Reshaping a minibinder against a bacterial decarboxylase

A histidine stood out from a helix in the middle of this binding site, where two helices of the binder met it from either side. It belonged to 2-oxo-4-hydroxy-4-carboxy-5-ureidoimidazoline decarboxylase from Alkalicoccobacillus, the target of a 77-residue minibinder. All structures here were predicted, and every verdict on binding came from calculations on those models, not from measurement.

Target sequence: MTKLTLTHVNQCSDEVFIEQLGAIYEHSSWVAKQVKNHRPFSSVTDLHLTMREAVGEAADQDKLHLLCAHPNLGEKIQMTDSSKQEQSQAGLTQLTAEEYEQFSTLNKQYMDRFKFPFIIAVKGKQKDEIYEQMNNRIHNSKDVEFHTALKEVDQIALLRLLDLIEEHEKS

Starting binder: QEYSIAEAVQAWRIAMILLEENGMSEEEMEGLYSTSLEFWEDDEITPEEFYEKIVEMLEEAGNEELLEEFKEIFEEL

Modelled complex:
Amino acid sequence: MTKLTLTHVNQCSDEVFIEQLGAIYEHSSWVAKQVKNHRPFSSVTDLHLTMREAVGEAADQDKLHLLCAHPNLGEKIQMTDSSKQEQSQAGLTQLTAEEYEQFSTLNKQYMDRFKFPFIIAVKGKQKDEIYEQMNNRIHNSKDVEFHTALKEVDQIALLRLLDLIEEHEKS
Amino acid sequence: QEYSIAEAVQAWRIAMILLEENGMSEEEMEGLYSTSLEFWEDDEITPEEFYEKIVEMLEEAGNEELLEEFKEIFEEL
């Protein structure tokens, strides 16, 4: 699978930019729409920080929309290809019936408290660690957990950008 | 019918995905955002009322197939 180059990202049309980068933030292509005008980016990190700043300056309504656009961990319905691949690598798409019930119960408890799904960058983590972090984070204050979830969204975005874009052109 | 908060949020997410896949208009996007804001900021809206507002928004979109698809996906949860 061939990554995009940073040169391509900086030089492509607005339409292509939004098409290729619009899914970095889950169902939130407005992030790509806002940052396309900040081209050229000097690095993938520069692109990521620009996207993160756009989210950070957004109204709370837009931030909540972004959080609520994410699937629950371990759910099978309406996931993007990126979310499916990420959760599969952590073992979350092949849970036993007992494990599924455990995650489903905790997802409901988490949402009852915070009104958005539990979000964690799953790369490099296994289902037991993810489950433990859910159990720990459910006890955060609403304000702390809102900002924690947004930080996890930004980490997911960075990992997706690193998978999508190669900074160095091959000769 | 009684819904949990989690079911209501999931209903909103399903509706958002279906509208996005079918070319969400600016008016539909504003309705989706307004409904979510009411739920998250206004304690008077129950999960059941939130679900009903989502269905009404989909009905106003005028696509019977989209509303039926929404209900089928949601009932599988």

That histidine was H65. The binder's first helix lay across it and the target's H27, C68, A69 and M111, while the second ran past the target's Q61, L64 and K115. Each step made one or more substitutions in the parent, meaning the best design so far, and was compared with it.

The first step, R13W, was strongly disfavored by the calculation. In the binder's first helix, the arginine had hydrogen bonded to the target backbone at A69, H70 and Q78 and rested against P71. With tryptophan, no reliable binding arrangement emerged. A rigid indole probably could not replace a flexible side chain that offers several hydrogen bond donors at its tip.

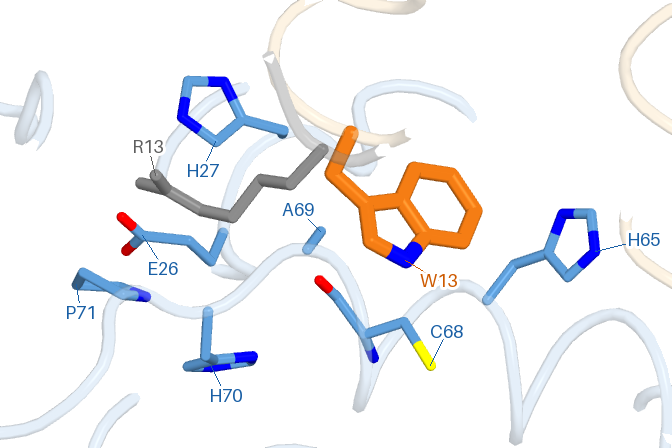
R13W near the target's A69, H70 and P71, with the old side chain gray, the new one orange and target residues blue. Here and below, any dashes link polar atoms that lie close in one sampled model; the text goes by what most predictions agree on, which may be fewer bonds.

M16Y, one turn along the same helix, left predicted binding essentially unchanged. Methionine had touched the target's H27, H65 and A69. Tyrosine gave up A69 but added hydrogen bonds to H65 and the backbone of H27, apparently an even trade. The starting design remained the parent.

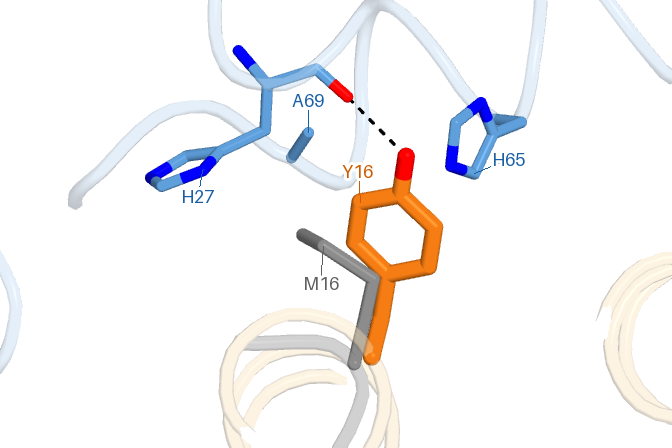
M16Y among the target's H27, H65 and A69.

With L37F, in the second helix, predicted binding improved greatly. Leucine had only grazed the target's Q61, whereas phenylalanine lay against D60, Q61 and L64. The broad ring plausibly covered surface that leucine could not reach. Elsewhere, the binder's A6, Y33 and D43 gained polar links to the target's D112, W30 and K142, though I17 and W40 lost some packing. This design became the parent.

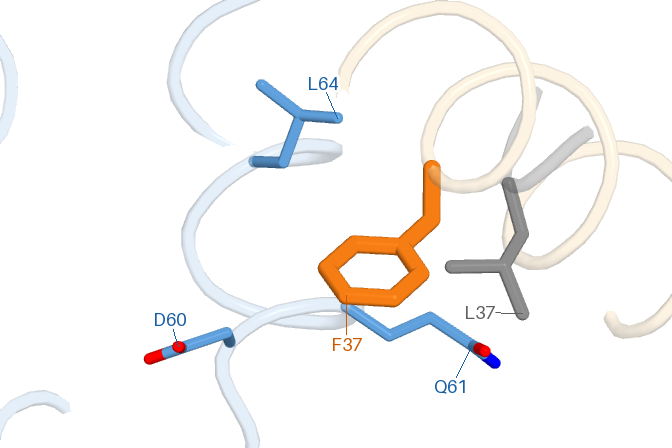
L37F beside the target's D60, Q61 and L64.

M16Y was then tried in the new parent and scored below it. Tyrosine again exchanged the target's A69 for hydrogen bonds to H27 and H65, but this time the binder's Y33 also lost its bond to the target's W30. That loss may explain the difference, and it suggested that a substitution's effect depends on its background.

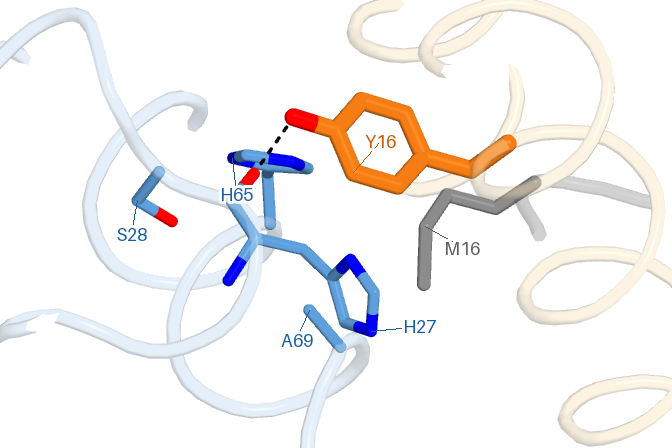
M16Y with the target's H27, S28, H65 and A69.

The next step paired R13V with L77S, and predicted binding was reduced. Valine touched only the target's C68, leaving the arginine's backbone hydrogen bonds unmade. At the binder's C-terminus, serine lost leucine's contact with the target's I77 and just brushed Q78. The binder shifted, and its A6 came away from the target. Either substitution could have been responsible.

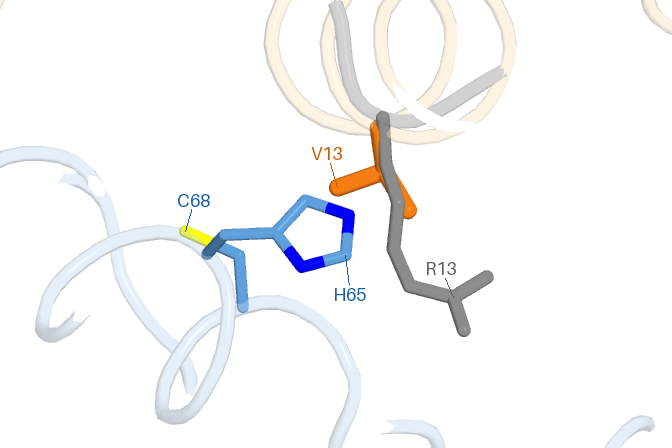
R13V near the target's H65 and C68, with the old binder laid onto the new pose.

I17M together with D42P scored far below the parent. In the first helix, methionine kept isoleucine's contact with the target's Q78 and added H27. In the loop after the second helix, proline lost aspartate's faint contact with the target's K115. The binder's Y33 also left the target's W30, Q61 and D62, although new contacts formed at H65 and C68. Proline may have disturbed the neighboring helix, but its effect was not isolated.

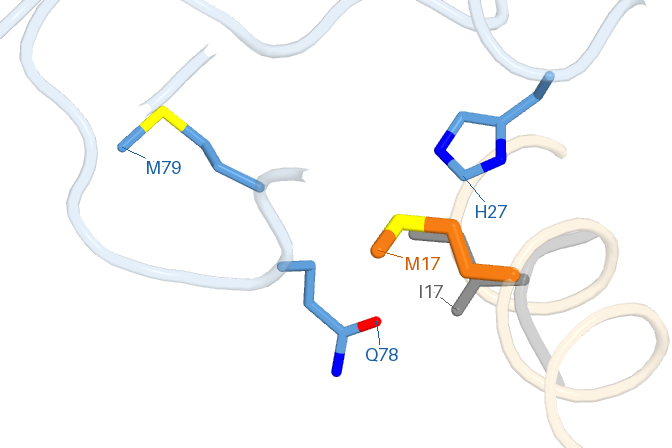
I17M beside the target's H27, Q78 and M79.

A6Q, near the start of the first helix, made no clear difference to predicted binding. Alanine had touched the target's K108 and M111 and made a backbone hydrogen bond to D112. Glutamine kept only M111, which the binder's I5 now also reached. The position seemed to tolerate a longer polar side chain without profiting from it, and alanine stayed.

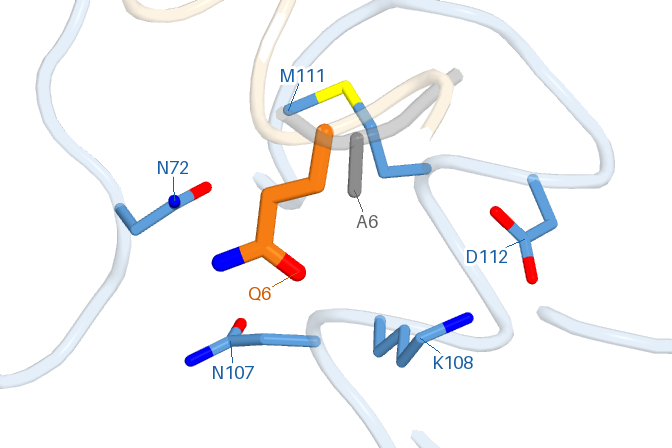
A6Q near the target's K108, M111 and D112.

F37Y scored level with the parent. Tyrosine covered the target's D60, Q61 and L64 as phenylalanine had, while the binder's Y33 lost a hydrogen bond to H65. The ring appeared to be what mattered, with the hydroxyl adding nothing, and F37 was retained.

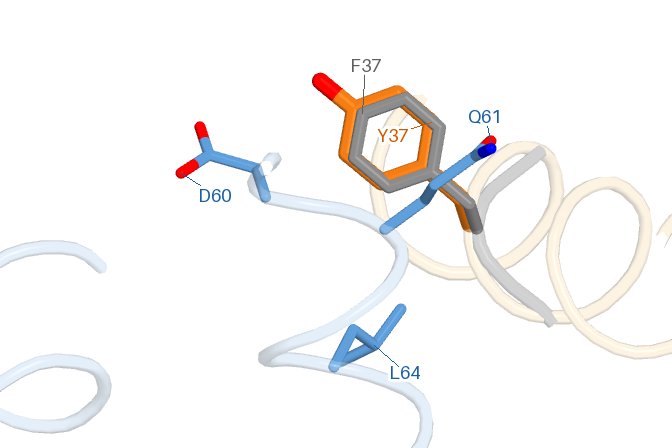
F37Y against the target's D60, Q61 and L64.

When I5L was introduced, predicted binding fell sharply. At the start of the first helix, isoleucine had leaned on the target's D112 and K115. Leucine reached only D112, and the binder's A6 lost its backbone hydrogen bond to that residue. Isoleucine branches at the beta carbon and leucine one carbon farther out, so shape may have mattered, though these small contact changes hardly accounted for so large a drop.

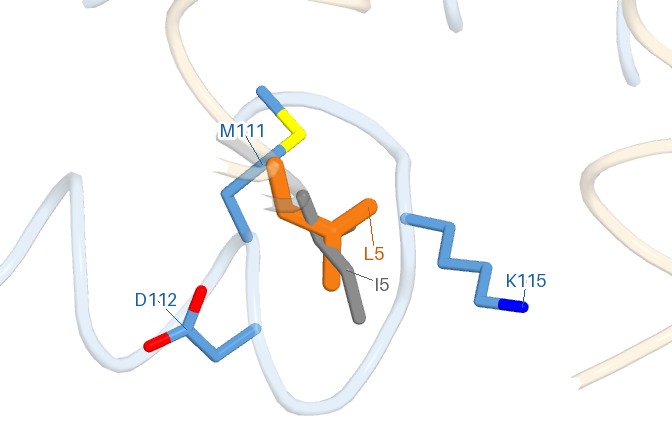
I5L next to the target's M111, D112 and K115.

The calculation disfavored F37I. Isoleucine held on to the target's Q61 but lost D60 and L64, and the three polar links that had arrived with phenylalanine disappeared. The binder's E41 also came close to the target's D60, putting two negative charges together. A compact, branched side chain seemed too small for this patch.

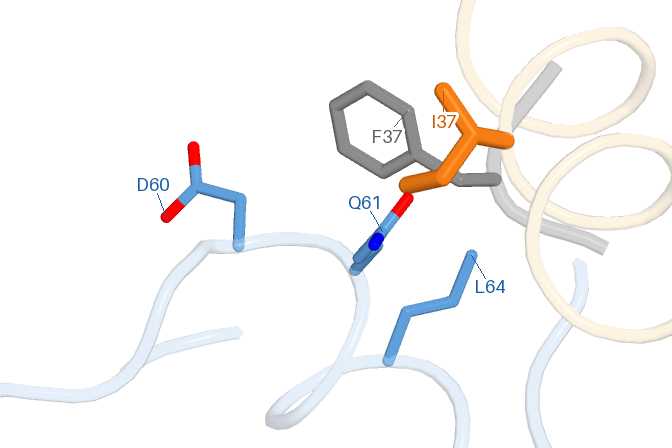
F37I facing the target's D60, Q61 and L64.

Y33I, in the second helix, scored above the parent. Tyrosine had hydrogen bonded to the target's W30 and H65 and touched Q61, D62 and H65. Isoleucine kept only the packing against Q61 and H65, and the binder's A6 and D43 lost their links to D112 and K142. The contacts did not explain the gain, although a smaller nonpolar residue may have sat more easily here. The substitution was carried forward.

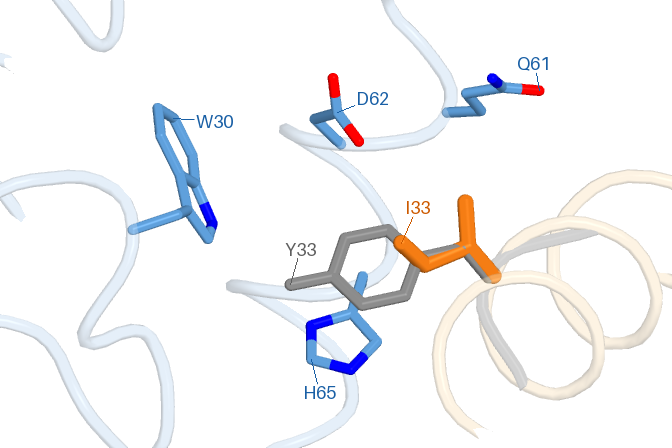
Y33I among the target's W30, Q61, D62 and H65.

M16T greatly reduced predicted binding. Methionine had spanned the target's H27 and A69, while threonine left both and only skimmed H65. Since the bulkier tyrosine had been neutral once and disfavored once, this position in the first helix seemed to want both reach and flexibility.

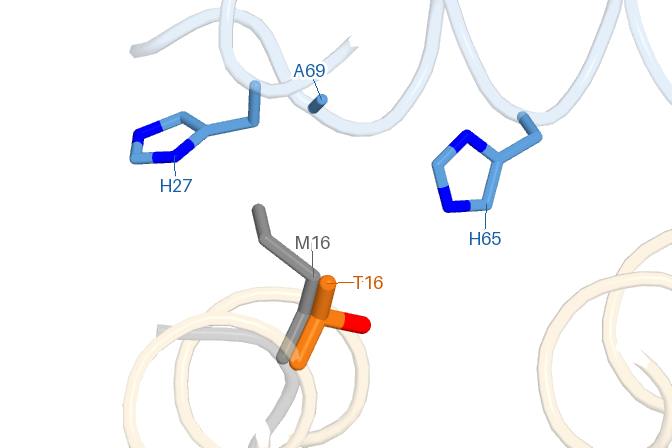
M16T with the target's H27, H65 and A69.

After E2N, predicted binding was unchanged. Neither glutamate nor asparagine made lasting contact with the target from the binder's N-terminal loop, so the charge there probably mattered little. The parent stayed as it was.

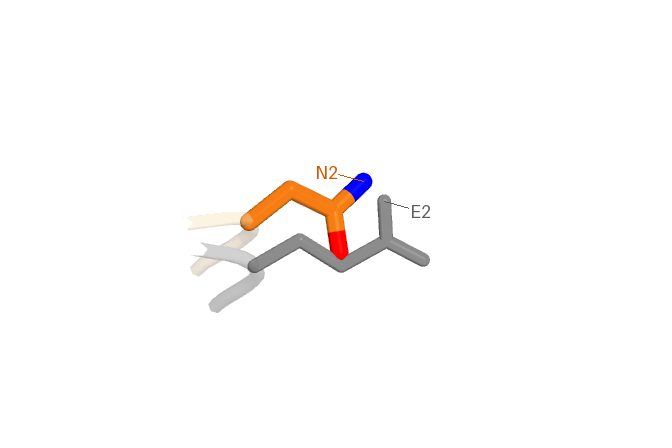
E2N, with no target residue close enough to be drawn.

E75A, in the binder's fourth helix, was neither favored nor disfavored. This glutamate, not to be confused with the target's own E75, lay outside the interface, as did the alanine replacing it. The substitution was not kept.

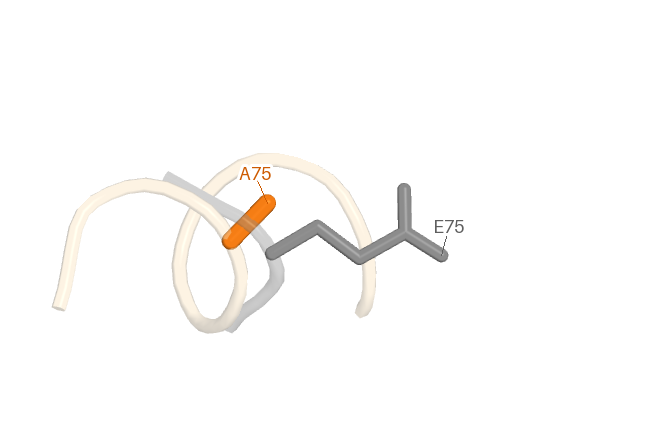
E75A in the binder, with no target residue near enough to show.

F37W scored about the same as the parent. Tryptophan met the target's D60, Q61 and L64, just as phenylalanine and tyrosine had. One aromatic ring was apparently enough to cover the patch, and phenylalanine remained.

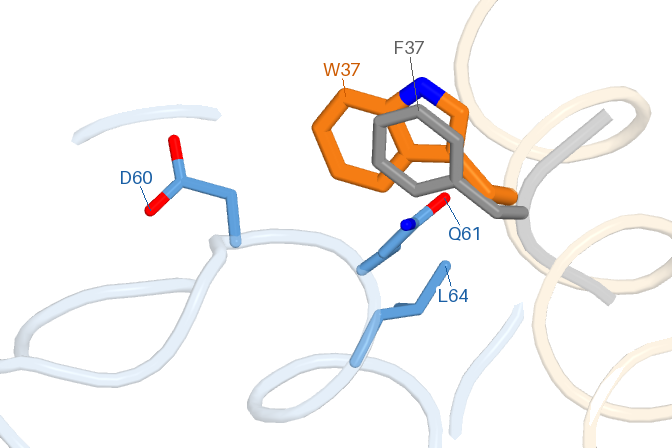
F37W against the target's D60, Q61 and L64.

Combining R13M with F37M was heavily disfavored by the calculation. M13 touched the target's H65, C68 and A69 but could not reproduce arginine's hydrogen bonds. M37 kept the target's Q61 and L64 and lost D60. The binder moved, and its A6 and V9 left the target's M111. Earlier steps gave reason to suspect both substitutions, but their shares could not be separated.

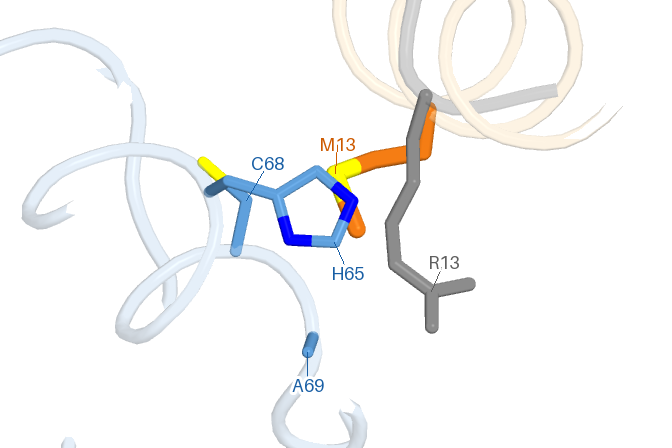
R13M near the target's H65, C68 and A69, with the old binder laid onto the new pose.

I5V and S36L came together, and predicted binding improved. Valine, beta-branched like isoleucine, kept the target's D112 and K115 and added M111. In the second helix, serine had scarcely reached the target's L64, whereas leucine nestled against L64 and C68. The binder's V9 also gained C68, while a few contacts were lost, including R13's hydrogen bond to the target's H70. Better coverage of this nonpolar surface was a plausible cause, though neither substitution was tested alone. Both were kept.

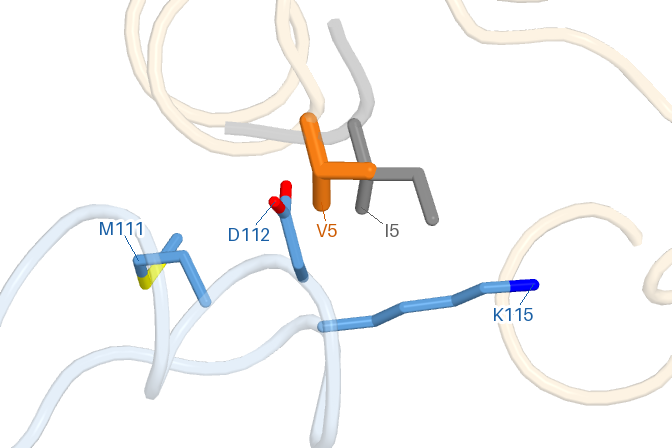
I5V beside the target's M111, D112 and K115.

That design was the best overall. It carried I5V, Y33I, S36L and L37F, scored far above the starting binder and had a confidently predicted interface.

Final binder: QEYSVAEAVQAWRIAMILLEENGMSEEEMEGLISTLFEFWEDDEITPEEFYEKIVEMLEEAGNEELLEEFKEIFEEL

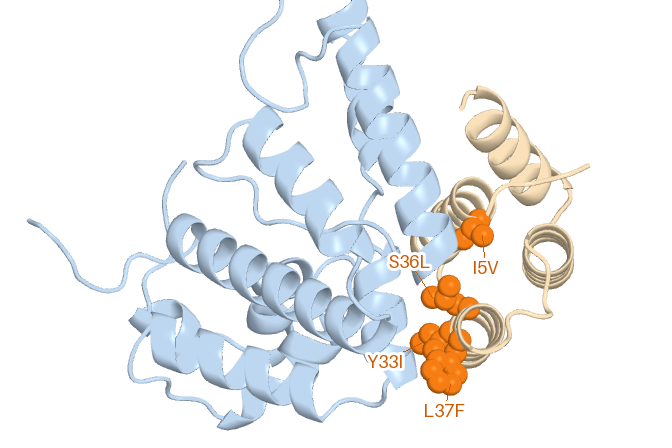
The final complex, with the target pale blue, the binder pale orange and side chains that differ from the start as orange spheres.

For this target, the predictions favored a mostly nonpolar face on two helices, with a few well-placed polar groups. On the binder's first helix, that meant arginine at 13 to hydrogen bond to the target backbone at A69, with a salt bridge to the target's E75 in the final model. They also favored methionine at 16, between the target's H27 and A69, and a beta-branched residue at 5, beside D112 and K115. On the second helix, they favored an aromatic ring at 37 over the target's D60, Q61 and L64, and isoleucine over tyrosine at 33. Leucine at 36, against the target's L64 and C68, was favored in combination with valine at 5. The binder's V9, Q10, W12, E20, F39 and W40 also lined the interface but were never varied.

The calculations argued against tryptophan at 13, threonine or tyrosine at 16, leucine at 5, and leucine or isoleucine at 37. Every design lacking R13 scored below its parent, as did the one pairing M17 with P42. The two substitutions away from the interface changed little, and extra hydrogen bonds alone were a poor guide to predicted binding.